Scientist: The target is the Activator of Hsp90 ATPase homologue 1/2-like C-terminal domain-containing protein from Leptospira.

Target sequence: MSETKGSEFKEMILTRTINAPRDLVWKAWTDPNMVSQWWGPHGFTAPLCQLDLRPGGKMLIHMKDPEGGINPMNGTYKEIVPLEKIVFSSYIAFEMDGKKPAAEILITILFADKGSKTELQVRALPIKVDPELIPAVEGMEEGWTQTLEKLTAIFE

Starting minibinder: PSLSESYERLLAAFERAPVVDRAEVREVVREAQKIAARLGNQNVIAYVIRRFKRAEADEGLTPEEQAREVLRILKEAIDAYNEQRRRRRR

Structure prediction before any mutation:
């Protein structure tokens, strides 16, 4: 079996102060009706969001692009510590040049209580990355930045 | 090189030689896909790649027009990427 290359990548870490109490920010990540309002980059919407919020449970979010096309996002929850931590894996794959290169990225979300506000940290660690997707993985901070801008805007 | 520099290199290569058949369009698509992979979000990347494939499959366009449409789509995506980054710095 081939060696995994995910641990060779720098972990992405983004920290944001969200103007809402921790229980509301937690709900924004765990209530499908709220996740569907902010998930994804600018210009995309999420018309379907199914979250089986338990270790081993599946995440399915349909992302709708500006032309109305649907791209499924698939993940698997790994760890859930209520109000404190969510860990899930995200699987990505593309049809490129007759191939379907893939990557698996481990996402950790940390929620710190700051009274009327929440300090949110998003960590992303690639754990398997086919060579064709190395640029996508190395550039994922921008996509997460845009997504977190939409989350922040919910509470402004 | 930046996304814009990579695009300009691909555009220059396209402008130096006419695209006259589907193999040449496919090569432009292949190079554009490598650049698009750097857009940083799986949904954006998938959307852009889907649009490349649609342009490549558009039999109402000549091969040169197909390749030019792929380059236009790529430029549009890179411009949007750069604009989002500029807004954060103001």
């Amino acid at each position: 079996m081939s060696e995994t290359k995910g641990s060779e990548f720098k972990e992405m870490i983004l920290t944001r102060t969200i103007n809402a109490p921790r229980d509301l920010v937690w709900k924004a990540w765990t209530d499908p009706n709220m996740v569907s309002q902010w998930w994804g980059p600018h210009g995309f919407t999420a018309p379907l969001c199914q979250l089986d919020l338990r270790p081993g449970g599946k995440m399915l979010i349909h992302m709708k692009d500006p032309e109305g096309g649907i791209n499924p996002m698939n993940g698997t929850y790994k760890e859930i510590v209520p109000l404190e931590k969510i860990v899930f894996s995200s699987y990505i794959a593309f049809e490129m040049d007759g191939k379907k290169p893939a990557a698996e990225i481990l996402i950790t979300i940390l929620f710190a209580d700051k009274g009327s506000k929440t300090e949110l940290q998003v960590r992303a660690l690639p754990i398997k990355v086919d060579p064709e997707l190395i640029p996508a993985v190395e550039g994922m901070e921008e996509g997460w930045t845009q997504t977190l801008e939409k989350l922040t805007a919910i509470f402004e | 090189p930046s996304l814009s520099e990579s695009y300009e290199r691909l555009l220059a290569a396209f402008e130096r030689a006419p695209v006259v058949d589907r193999a040449e369009v496919r090569e432009v698509v292949r190079e554009a896909q490598k650049i698009a992979a750097r857009l940083g979000n799986q949904n954006v990347i998938a959307y852009v790649i889907r649009r490349f494939k649609r342009a490549e499959a558009d039999e109402g366009l000549t091969p040169e027009e197909q390749a030019r449409e792929v380059l236009r789509i790529l430029k549009e995506a890179i411009d949007a990427y750069n604009e989002q980054r500029r807004r954060r710095r103001r």

Colleague: All structures here, and all judgments of stronger, weaker or unchanged binding, are computed rather than measured.

Scientist: Do the binder swaps Q33E and R88Y compromise recognition of the target?

Colleague: Yes, predicted recognition is compromised. Glu33 keeps glutamine's contacts with target Met96 and the Asp97 backbone. Tyr88 merely rests against target Glu149, whereas arginine forms salt bridges with Glu142 and Glu149. Losing that charge pairing may matter, though either swap could contribute.

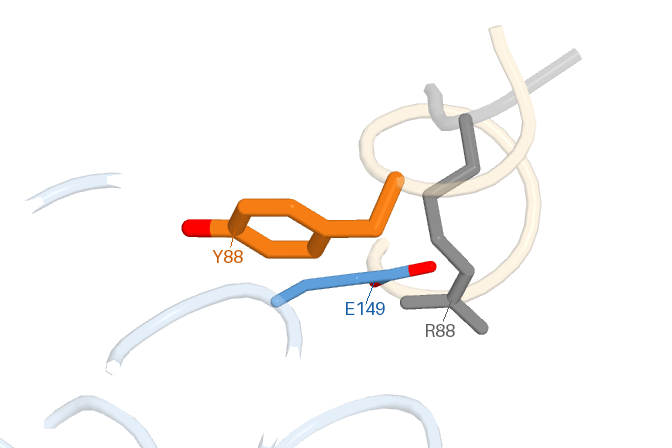
R88Y beside target Glu149, with the old binder overlaid on the new pose: old side chain gray, new orange, target residues blue. Throughout, dashed lines are the polar contacts of just the one model drawn; the text follows the consensus of the predictions, so the two can differ.

Scientist: With Q42S and K53D, is binding tightened or loosened?

Colleague: Seemingly neither, in the model. Ser42 still sits against target Ile92 and Phe94. Asp53 gives up lysine's hydrogen bond to the target's Glu95 backbone, while binder Arg26 gains a salt bridge to Asp97, perhaps compensating. Neither swap is kept.

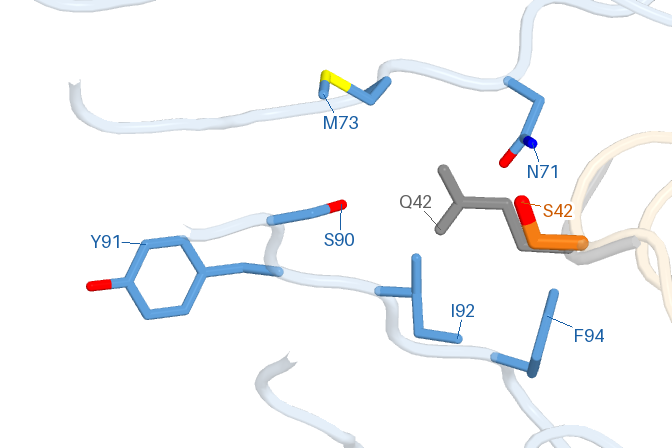
Q42S with target Tyr91, Ile92 and Phe94.

Scientist: Is binding preserved, improved or reduced following I45M, Y47F and R88M?

Colleague: Greatly reduced, the prediction says. Met45 adds target Leu133 to isoleucine's partners, Phe94 and Ala136. But Phe47, lacking tyrosine's hydroxyl, loses target Phe44, and uncharged Met88 cannot make arginine's salt bridges. Binder Val44 also leaves target Pro41 and Phe44.

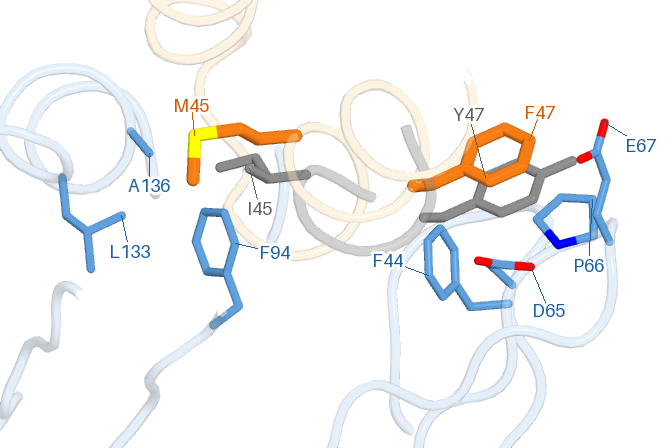
Y47F and I45M with target Phe44, Pro66, Phe94 and Leu133.

Scientist: Is binding better after Q42E, or not?

Colleague: Not better; predicted binding is about the same, so glutamine stays. Glutamate lies against target Ile92 and Phe94 too. With serine also tolerated, this position seems undemanding.

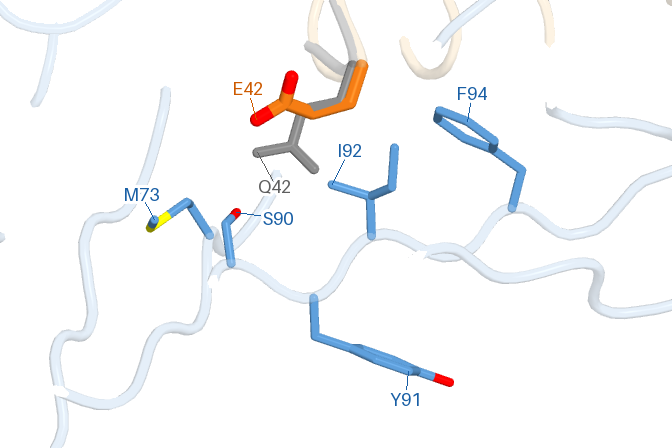
Q42E with target Met73, Ile92 and Phe94.

Scientist: Is binding lost with Q33N, R38D and R51K?

Colleague: Yes, modelled binding declines sharply. The shorter Asn33 hydrogen-bonds to target Asp97, but binder Arg30 loses its salt bridge there. Asp38 only grazes target Pro135, which arginine lies against. Lys51 keeps the salt bridge to target Glu67, making it the least obvious suspect.

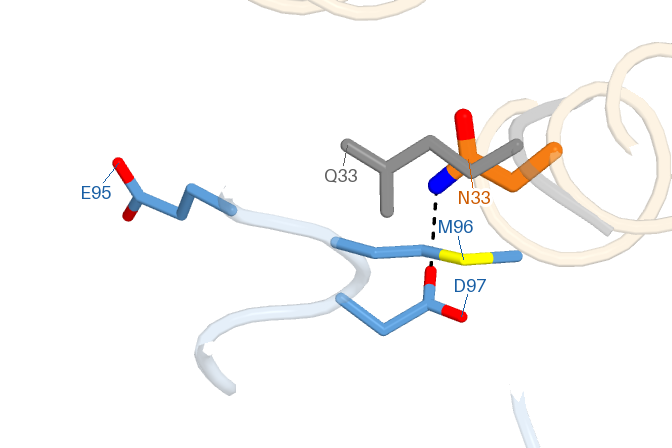
Q33N with target Glu95, Met96 and Asp97.

Scientist: Judge the R30A, R50F and R54H mutant: does binding drop?

Colleague: Yes, it drops steeply in the prediction, and no reliable docked arrangement emerges. These arginines pair with target Asp97, Asp65 and Glu67, respectively. Removing their positive charges together probably leaves too little to hold this acidic surface.

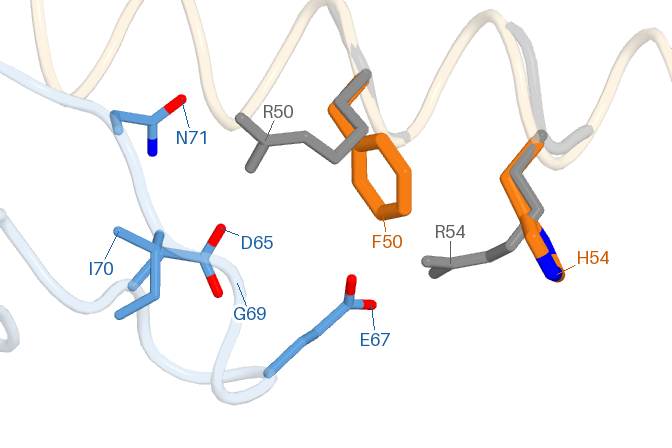
R50F and R54H, laid onto the earlier pose, with target Asp65 and Glu67.

Scientist: Do L39F and N43S compromise recognition?

Colleague: No, predicted recognition improves, and this becomes the best design so far. Phe39, in the second helix, brushes target Gly139, where leucine has no lasting contact. The smaller Ser43, in the third, keeps asparagine's partners, target Phe44 and Met63. These contacts don't readily explain the gain.

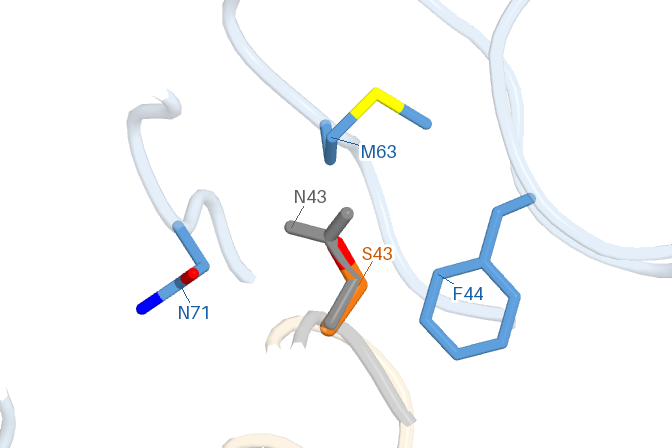
N43S with target Phe44, Met63 and Asn71.

Scientist: With A46T and R88G added, is binding tightened or loosened?

Colleague: Loosened, by the look of the model. Thr46 reaches target Phe94 as well as alanine's current neighbor, Asn71. Gly88, however, forfeits the salt bridges to target Glu142 and Glu149, and glycine may also destabilize the binder's fourth helix.

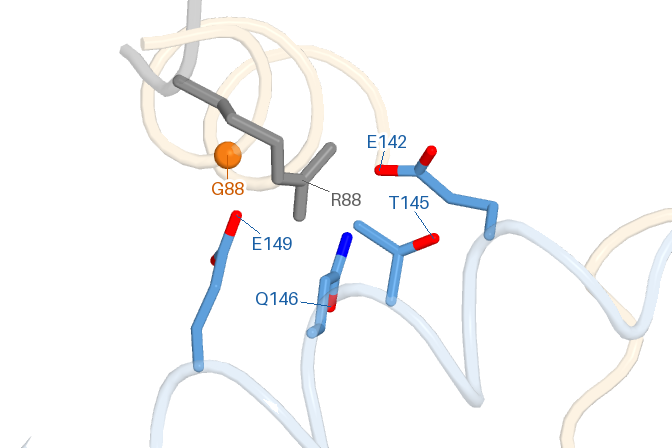
R88G with target Glu142, Thr145 and Glu149.

Scientist: Is binding preserved, improved or reduced following I49F, Q84H and R89E?

Colleague: Improved, as computed, and all three carry forward. Phe49 meets target Phe94 and Met96 as isoleucine does, but its ring may cover that hydrophobic patch better. His84 keeps target His42 and adds Gln146. Position 89 stays clear of the target. No single swap can take the credit.

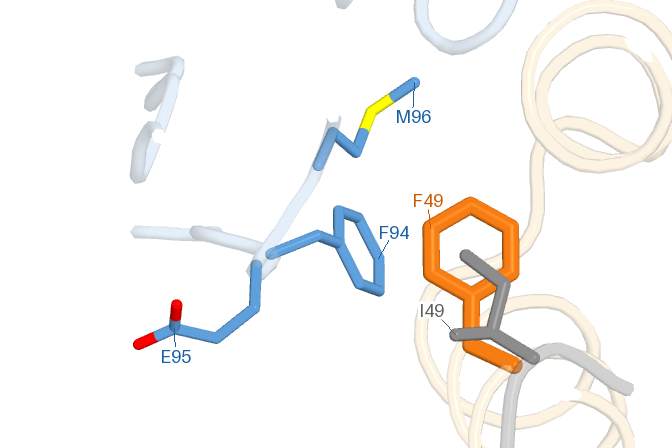
I49F with target Phe94, Glu95 and Met96.

Scientist: Is binding better after A37V, or not?

Colleague: Better, yes, in the prediction, so valine joins the best design so far. Alanine only skims target Pro135 and Ala136, whereas valine settles against Met96 and Pro135. Its extra methyl groups probably fill a small nonpolar gap.

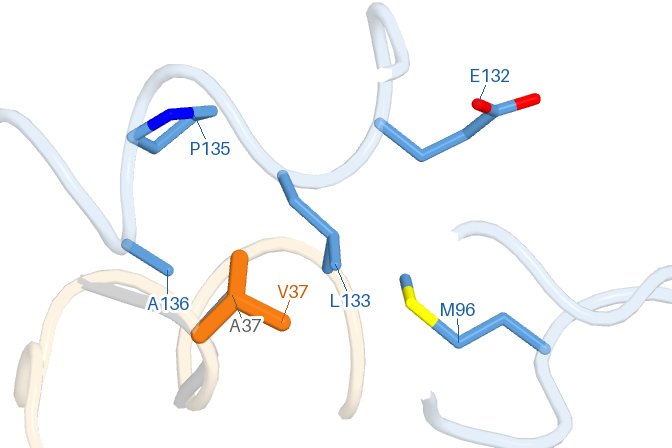
A37V with target Met96, Pro135 and Ala136.

Scientist: Is binding lost with V37G, G40M and R54K?

Colleague: Yes, predicted binding falls heavily, leaving no trustworthy model of the complex. Gly37 removes valine's packing. Methionine may crowd the loop where Gly40 skirts target Ala136, Gly139 and Met140. Lys54 at least retains the charge that pairs with target Glu67.

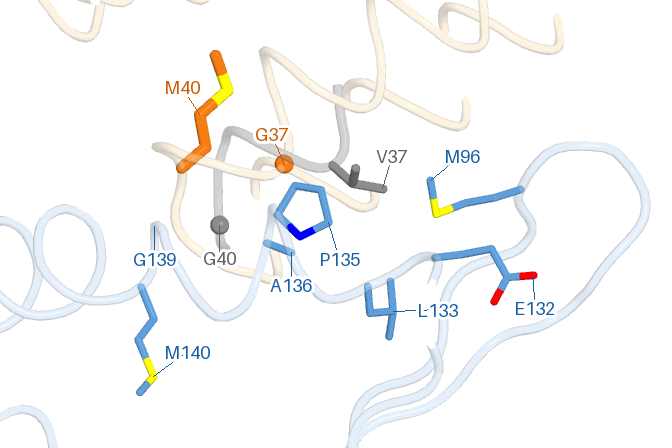
V37G and G40M with target Met96, Pro135, Gly139 and Met140.

Scientist: Judge the V37A, R38W and F49I mutant: does binding drop?

Colleague: Yes, modelled binding drops a long way. Ala37 regains a backbone hydrogen bond with target Ala136 but loses Met96 and Pro135, and Ile49 loses Phe94. Trp38 leans on target Pro135 more than arginine does, evidently without making up for the rest.

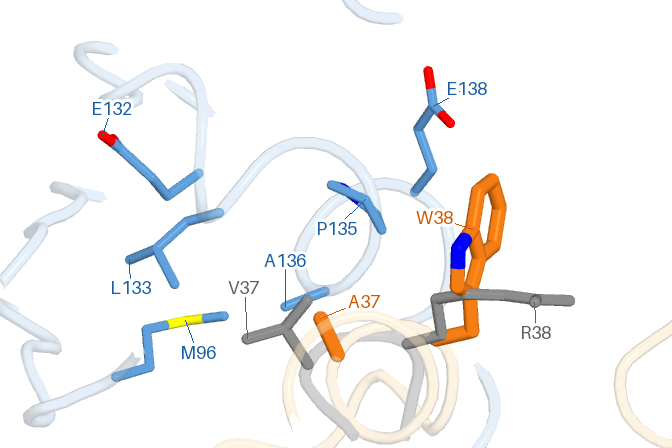
V37A and R38W with target Met96, Pro135 and Ala136.

Scientist: Do F49W, R50H and R88S compromise recognition?

Colleague: Yes, predicted recognition is badly compromised, and the binder shifts. Trp49 retains target Phe94 and Met96. But His50 loses the salt bridges to target Asp65 and Glu67, and Ser88 those to Glu142 and Glu149. Both acidic patches lose a partner, which plausibly contributes.

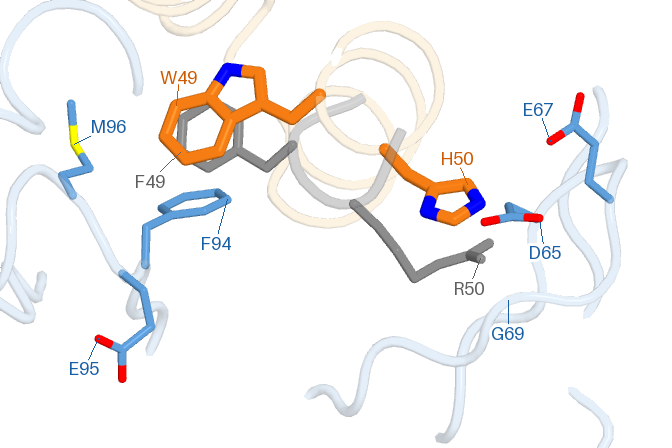
F49W and R50H with target Asp65, Glu67, Phe94 and Met96.

Scientist: With V44I, is binding tightened or loosened?

Colleague: Seemingly neither, as modelled, so valine remains. Both branched side chains rest on target Pro41 and Phe44; the extra carbon apparently fits but adds little.

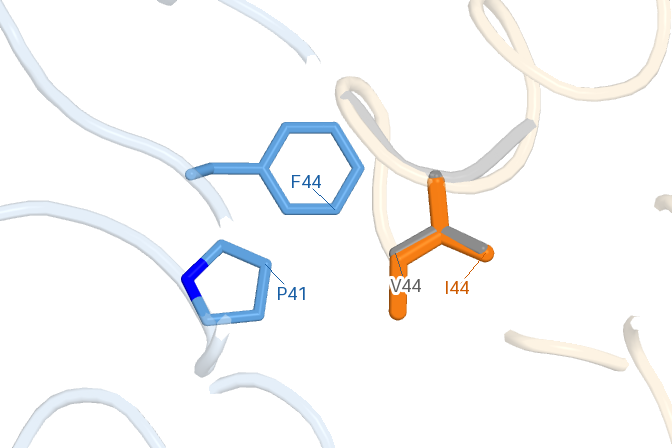
V44I with target Pro41 and Phe44.

Scientist: Is binding preserved, improved or reduced following F39W?

Colleague: Strongly reduced, according to the prediction. Either ring only brushes target Gly139, so the cause looks indirect. Binder Asn41 and Val44 leave target Pro41, and Gln42 loses its hydrogen bond to the Pro72 backbone. Perhaps the larger ring disturbs the adjoining binder loop.

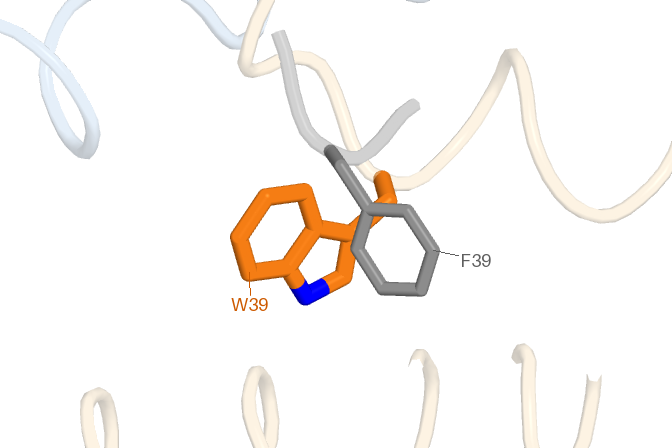
F39W, with no target residue near enough to draw.

Scientist: Is binding better after V37I and G40W, or not?

Colleague: No, it's predicted to be much worse. Ile37 keeps target Met96 but trades Pro135 for Leu133. Trp40 presses against target Ile92, Ile105, Val137 and Met140, among others, where glycine makes only light contact. More contact need not mean a better fit: the bulk may strain this loop.

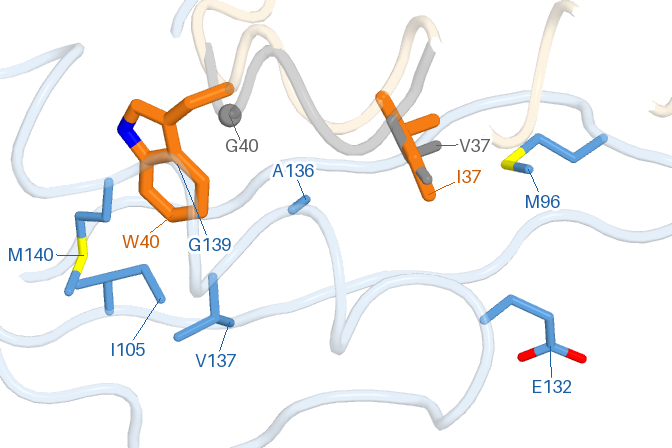
G40W and V37I with target Met96, Ile105, Val137 and Met140.

Scientist: Is binding lost with Y81K?

Colleague: Yes, computed binding declines. Lysine lies against target Glu142, as tyrosine does, but forms no salt bridge, and binder Arg85 loses its own to that glutamate. Farther away, binder Arg50 loses its bridge to Glu67. The added positive charge may repel Arg85, or the ring may help position it.

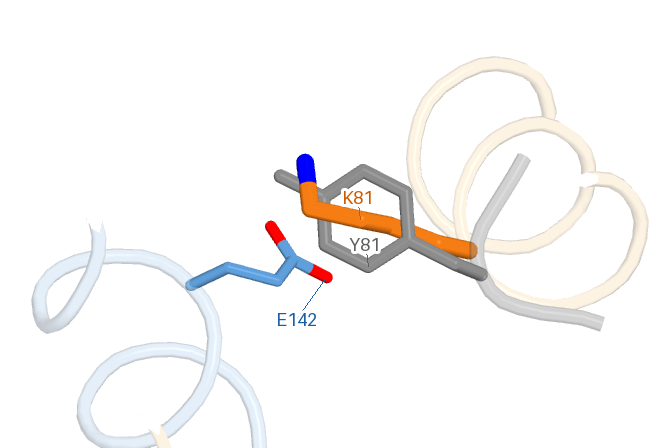
Y81K with target Glu142.

Scientist: Which design is best overall?

Colleague: The one carrying A37V, L39F, N43S, I49F, Q84H and R89E. Its predicted binding is far better than the starting design's, with a confidently modelled interface.

Its sequence: PSLSESYERLLAAFERAPVVDRAEVREVVREAQKIAVRFGNQSVIAYVFRRFKRAEADEGLTPEEQAREVLRILKEAIDAYNEHRRRRER

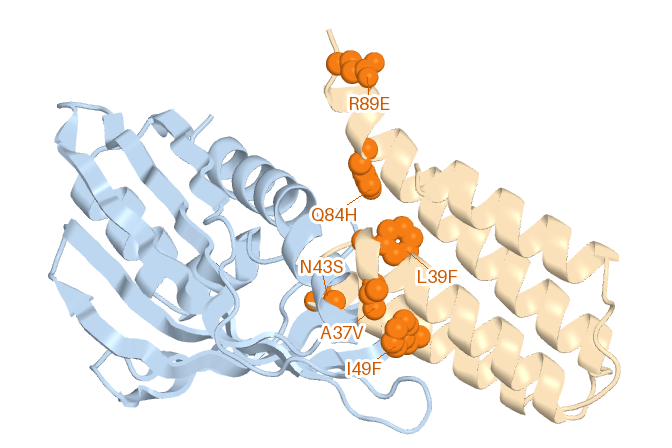
The final complex, target pale blue and binder pale orange, with side chains that differ from the start as orange spheres.

Scientist: What does this target want from a binder?

Colleague: The predictions favor nonpolar packing flanked by positive charge. Binder Val37, Ile45 and Phe49 together cover target Phe94, Met96 and Pro135, with valine's benefit shown on its own. Around target Phe44, they favor Ser43, valine or isoleucine at 44, and Tyr47. Position 42 accepts several polar side chains.

For the acidic patches, they favor binder Arg30 facing Asp97, Arg50, Arg51 and Arg54 along the Asp65–Glu67 loop, and Arg85 and Arg88 on the helix bearing Glu142 and Glu149, with Tyr81 and His84 alongside.

They disfavor tryptophan at 39 and lysine at 81. Bulk at 40 and loss of Arg50 or Arg88 also look worth avoiding, though those swaps only ever appear alongside others.